# Fitting a helical minibinder to an mRNA interferase

How does a small protein grip a surface where oily side chains lie among charged ones? Covering the oily groups frees them from water, but covering a charge is costly unless it finds a partner. That is the problem posed by our site on an mRNA interferase, a patch of strands bordered by loops and a short helix.

The target sequence: MKRGYVYLANLNPTKGAEINKIRPVVIVSNDINNQYADTVTIVPITSGNVQKIYPFEVKIPKDIANLDKDSKAKANQIRTIDKSRIVKEIGKLPDDITKKIEYAISVHLDLNIG

The starting binder, 64 residues long: GGYGREESEDVRDLMYYIARLARKIEDPEELIRVLEKILSMTENPEIRAFLRSHLRRARRRARQ

Structure prediction before any mutation:
Amino acid sequence: MKRGYVYLANLNPTKGAEINKIRPVVIVSNDINNQYADTVTIVPITSGNVQKIYPFEVKIPKDIANLDKDSKAKANQIRTIDKSRIVKEIGKLPDDITKKIEYAISVHLDLNIG
Amino acid sequence: GGYGREESEDVRDLMYYIARLARKIEDPEELIRVLEKILSMTENPEIRAFLRSHLRRARRRARQ
Repeated sequence: MKRGYVYLANLNPTKGAEINKIRPVVIVSNDINNQYADTVTIVPITSGNVQKIYPFEVKIPKDIANLDKDSKAKANQIRTIDKSRIVKEIGKLPDDITKKIEYAISVHLDLNIG
Repeated sequence: GGYGREESEDVRDLMYYIARLARKIEDPEELIRVLEKILSMTENPEIRAFLRSHLRRARRRARQ
């Protein structure tokens, strides 16, 4: 598993058993963690509500990373998950989009990285 | 609100990714493992039926 790569992942249960969500995620944890730890940190990707892009979200045009539709990464839903939830790699984000996701994470977490 | 709408689109999106994986994974034994993993992760009857259809085809290919 590698930082900046998009995977299909099981995000169920999130806050209750009624939500069954298997969706694309981008790994944002560092590659030392990704190689040796039992968990990875991800940002979910959705094709929903892409007309509204908040500062903690990043637009990902369709066909980038083999995504079917215009999508967005939702850094406000950043989550650490067990590697067993990862199903399969589906693509790779360009570096410029990965950097925008890093910025979106800093917005969500109120980090001063400038 | 947004989460309910998101679940409907998640089902269609997941069906797309399942179909894509079925085209991209050439080794039928690897495809079976991937599809069975997804099948273990969802209770949605549409997704389960879609997965079982792809599994039947992949299992036939693995026996040839």

All the structures and outcomes here come from computation, and none has been checked by experiment. Each design is built from the running best and compared with it.

## Both helices and the loop between them

We begin with K to M at position 37, in the binder's second helix. This lysine hydrogen-bonds to the backbone of the target's S84 and I86 and rests against V87. Computed binding goes down sharply, and no reliable pose emerges. Methionine has similar reach but no amino group, so the lost hydrogen bonds are the likely cause.

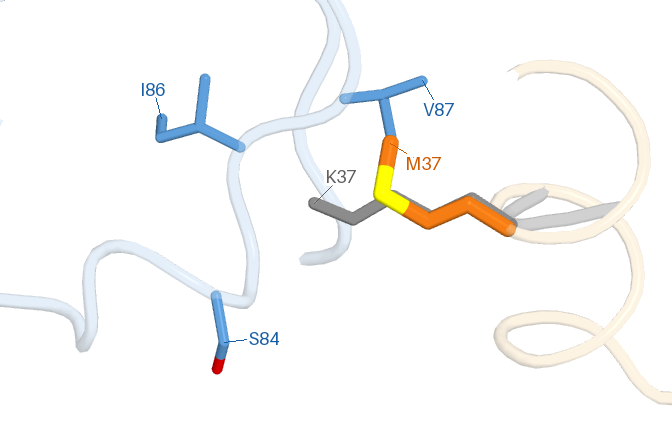
K to M at position 37, overlaid on the earlier pose near S84, I86 and V87, with the old side chain gray, the new one orange and target residues blue. The close-ups each come from a single predicted structure, whose polar contacts are dashed; some don't hold up in repeat predictions, and the text doesn't count them.

The next design combines R to M at position 20 with V to I at position 34. The arginine lies against the target's N66 and hydrogen-bonds to it, while the valine touches its K88. Computed binding is essentially unchanged, so we keep the starting design. The pose shifts: M20 meets the target's I90, I34 stays on K88, and the binder's L21 leaves K88. The binder's Y16 and R23 gain contacts with K69 and D68, respectively, so gains may offset losses.

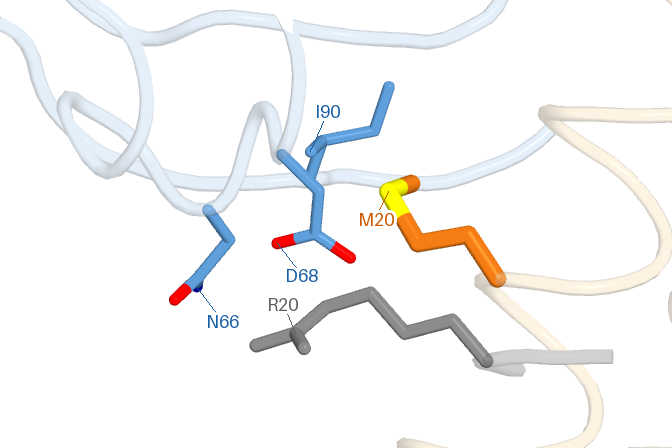
R to M at position 20, with the target's N66, D68 and I90.

Now take I to V at position 25, a binder loop residue that leans on the target's K88. The predicted effect is strongly negative, with no dependable placement of the binder. Perhaps valine is too short to reach the lysine, though that is a lot to ask of one missing carbon.

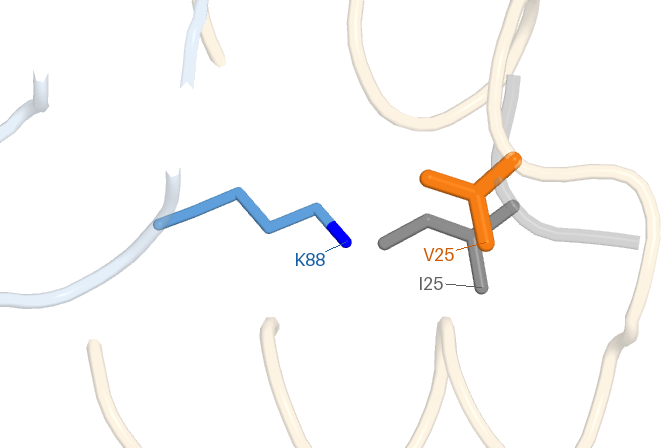
I to V at position 25, beside the target's K88.

Here we make two changes, E to D at position 9 and I to Y at position 38. The glutamate has no lasting target contact, and the isoleucine sits against the target's V87. Computed binding falls a long way, and the pose is uncertain. The bulky tyrosine is the natural suspect, but this pair cannot settle the matter.

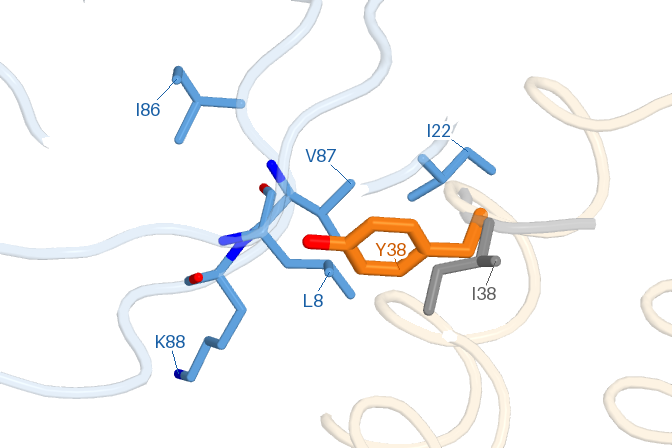
I to Y at position 38, overlaid on the earlier pose near the target's L8, I22 and V87.

In the first helix, consider Y to K at position 16, where the ring rests on the target's D68. The predicted effect is large and negative. Lysine might have paired with the aspartate, yet no convincing complex forms. A flexible chain may replace the flat ring poorly, and the target's nearby K69 could repel it.

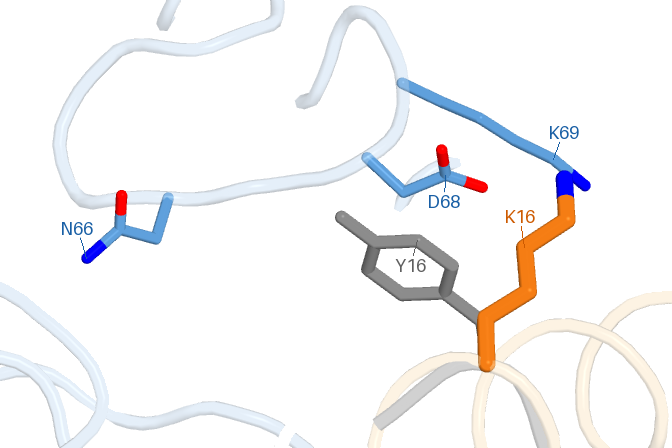
Y to K at position 16, overlaid on the earlier pose near the target's N66, D68 and K69.

What about M to E at position 41? This methionine in the second helix nestles against the target's N10, R85 and V87. Down goes computed binding, steeply, leaving no trustworthy pose. Even with an arginine nearby, the cost of partly burying a carboxylate probably outweighs any attraction.

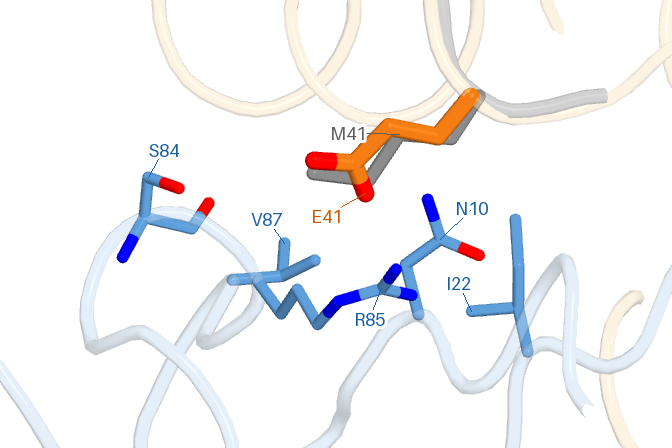
M to E at position 41, overlaid on the earlier pose near the target's N10, R85 and V87.

We return to I to Y at position 38, now alone, replacing the isoleucine that touches the target's V87. The predicted effect is again heavily negative, and the binder finds no secure position. This change is therefore enough to account for the earlier pair's result. The space probably cannot hold a tyrosine ring and its hydroxyl.

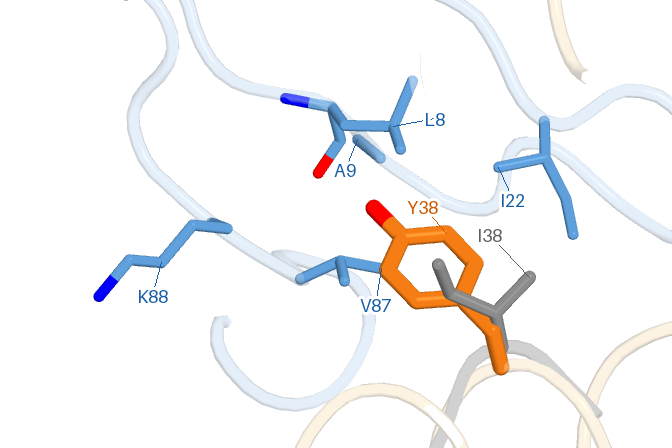
I to Y at position 38, overlaid on the earlier pose near the target's L8, V87 and K88.

## Around the target's V87 and K88

Our next design has L to F at position 21 and K to R at position 24, both in the first helix. The leucine touches the target's K88, and the lysine has no regular partner on the target. Computed binding goes up, and both changes enter the running best. F21 spans the target's L8, K88 and I90, while R24 still makes no steady contact. The ring's broader coverage of nonpolar surface is a plausible reason, though the two changes are not separated.

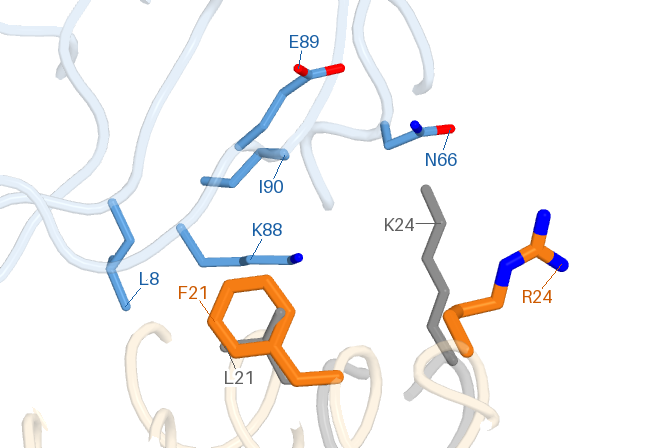
L to F at position 21 and K to R at position 24, with the target's L8, K88 and I90.

Then comes K to V at position 37, replacing the lysine that touches the target's V87 and bonds to the backbone of S84 and I86. Computed binding drops markedly. Valine keeps the V87 contact but makes neither hydrogen bond, and the binder's F21 loses I90. Together with the methionine result, this suggests that nonpolar contact alone is insufficient here.

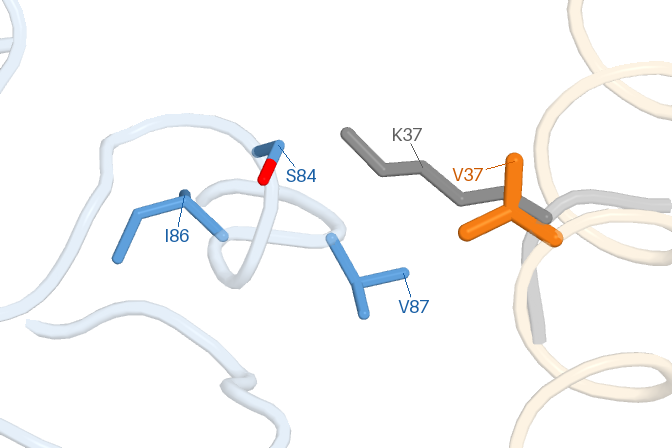
K to V at position 37, with the target's S84, I86 and V87.

Now we pair F to M at position 21 with I to V at position 47. The ring covers the target's L8, K88 and I90, whereas the isoleucine, in the third helix, only grazes its N20. The predicted effect is severely negative, with no credible pose. Methionine may be too flexible for this patch, but the valine could also disturb the binder's fold.

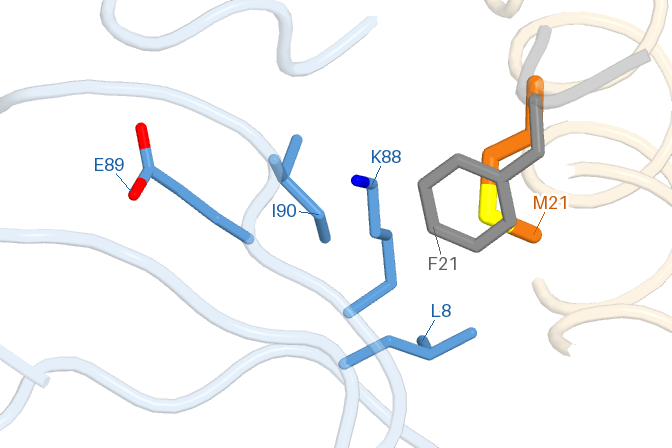
F to M at position 21, with the target's L8, K88 and I90.

The following design makes D to E at position 13 and I to E at position 25. The aspartate hydrogen-bonds to the target's S47 and pairs with K69, but lies near the like-charged D68. The isoleucine rests on K88. The predicted effect is positive, and we carry both changes forward. E25 forms a salt bridge with K88, E13 just brushes P24, S47 and D68, and the binder's F21 loses I90. The new charge pair, relief of repulsion, or both could outweigh the lost contacts.

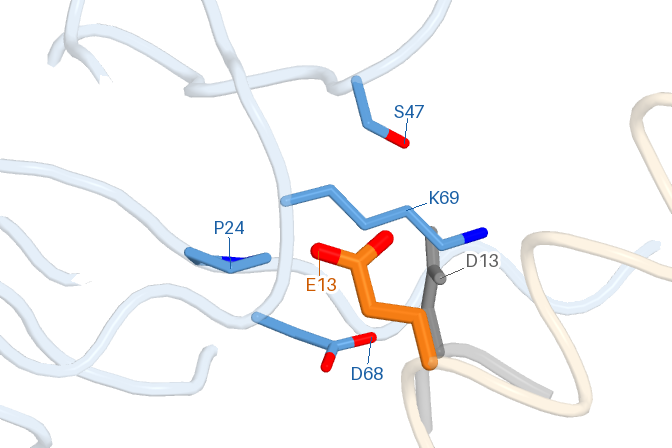
D to E at position 13, with the target's P24, S47, D68 and K69.

## Along the first helix

Next is D to N at position 10, where the binder's aspartate forms a salt bridge with the target's R23. Computed binding rises, making this the running best. The asparagine hydrogen-bonds to R23, and the binder's F21 regains I90. A neutral amide may keep a useful contact while being easier to remove from water.

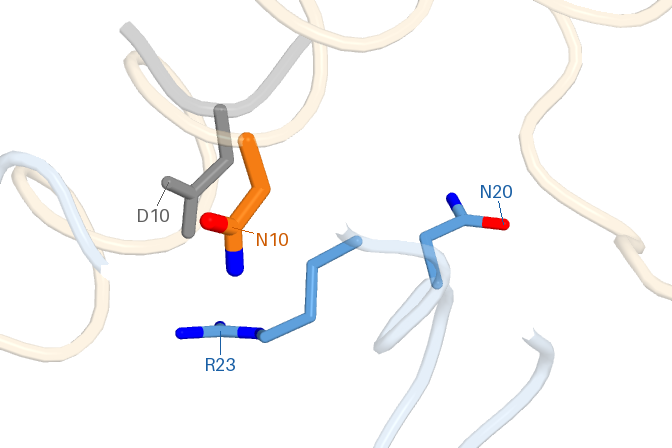
D to N at position 10, with the target's N20 and R23.

We try F to D at position 21, replacing the ring that lies across the target's L8, K88 and I90. The predicted effect is negative and large, and no pose can be trusted. Although K88 offers a positive charge, a short carboxylate probably suits the two hydrophobic neighbors badly.

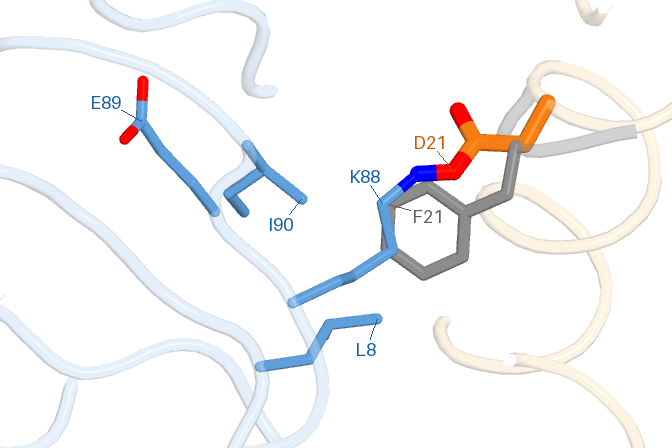
F to D at position 21, with the target's L8, K88 and I90.

Consider R to E at position 12 together with R to K at position 20. The first arginine sits near the target's like-charged K69, and the second touches and hydrogen-bonds to N66. Computed binding goes far down. E12 scarcely meets K69, while K20 stays against N66 and bonds to its backbone. These modest differences do not explain the drop, and neither change can be singled out.

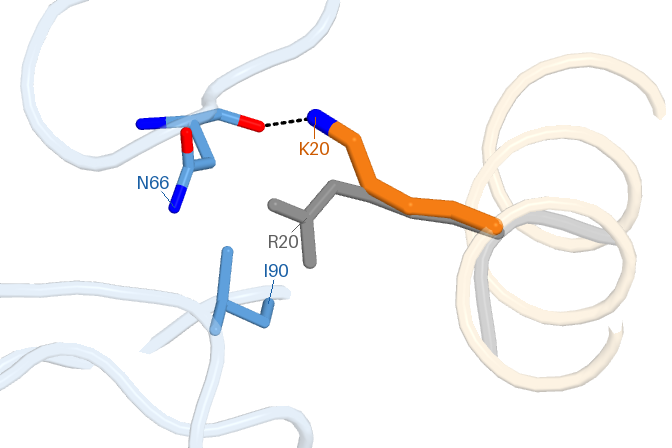
R to K at position 20, with the target's N66 and I90.

Now for N to Y at position 10, where the binder's asparagine hydrogen-bonds to the target's R23. The predicted effect is positive, and the tyrosine joins the running best. It lies against the target's K21 and I22 and hydrogen-bonds to the I22 backbone. Elsewhere, the binder's E7 pairs with K21, E13 settles on D68 and M41 reaches I22, though E30 loses its salt bridge to K88. Tyrosine probably helps by supplying both a broad surface and a hydrogen bond.

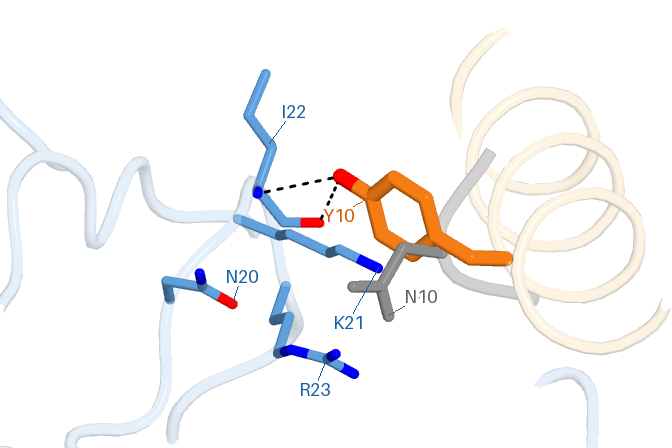
N to Y at position 10, with the target's K21, I22 and R23.

Another design combines L to D at position 14 with V to M at position 34. The leucine contacts the target's L8 and I22, and the valine its K88. Computed binding declines steeply. In a shifted pose, D14 touches K21 and I22, bonds to the I22 backbone and pairs with R23, while M34 only skims L8, V87 and K88. The binder's E13 and Y16 gain polar contacts, but Y10 loses I22 and E7 loses K21. The new bonds apparently cannot repay the disrupted packing, to which either change may contribute.

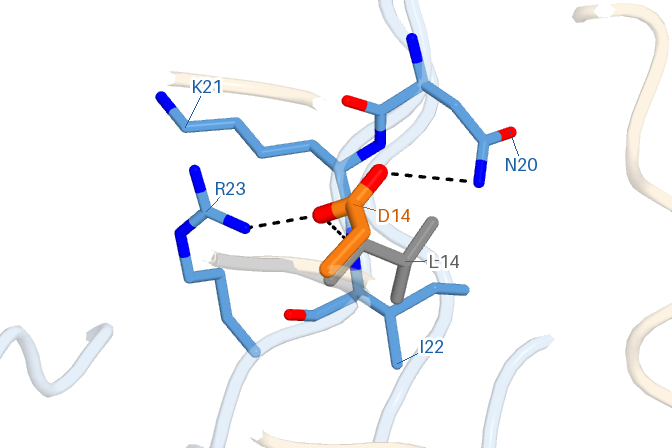
L to D at position 14, with the old binder overlaid on the new pose near the target's K21, I22 and R23.

We also examine R to Y at position 20 with E to P at position 30. The arginine contacts and hydrogen-bonds to the target's N66, while the glutamate now hardly reaches K88. The predicted effect is negative, so the running best stands. Y20 preserves both interactions with N66, and P30 has no steady contact. The binder's Y17 gains L8, but Y10 stops packing against I22 and E13 against D68. Proline may strain the second helix, although the tyrosine could also be responsible.

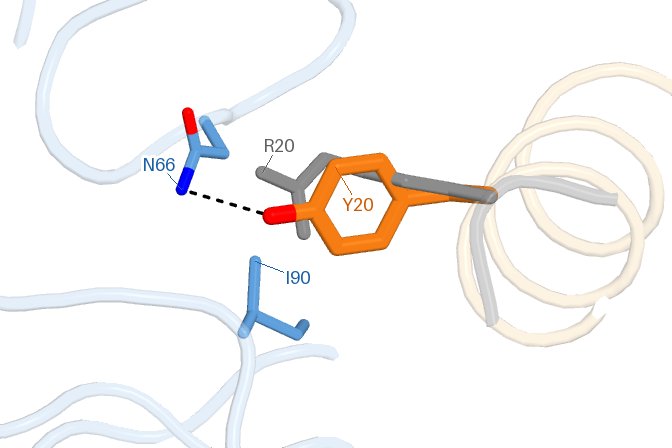
R to Y at position 20, with the target's N66 and I90.

## What this surface asks of a binder

The best design overall carries Y10, E13, F21, R24 and E25. Its computed binding is far above the starting design's, and its interface is predicted with confidence.

Its sequence: GGYGREESEYVRELMYYIARFARREEDPEELIRVLEKILSMTENPEIRAFLRSHLRRARRRARQ

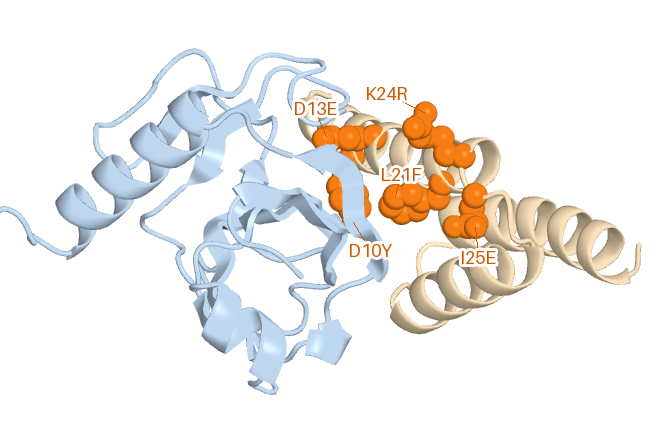
The final complex, with the target pale blue, the binder pale orange and the side chains that differ from the start as orange spheres.

The predictions favor a hydrophobic center. The binder's L14, Y17 and F21 together cover the target's L8, I22, P24, L67, K88 and I90. On the second helix, V34 meets K88, a compact I38 fits against V87, and an uncharged M41 reaches N10, I22 and V87.

Around that center, they favor side chains that bond to the target's backbone: Y10 to I22, Y17 to D68, and K37 to S84 and I86. The binder's Y16 supplies a ring against D68, and E13 and R20 hydrogen-bond to S47 and N66. Acidic groups fit at the rim, where E7 and E25 pair with the target's K21 and K88.

The models argue against acids at binder positions 21 and 41, and probably 14. They also disfavor tyrosine at 38, valine at 25, lysine at 16 and a purely nonpolar residue at 37. A nearby opposite charge is not reason enough to give up a well-packed side chain.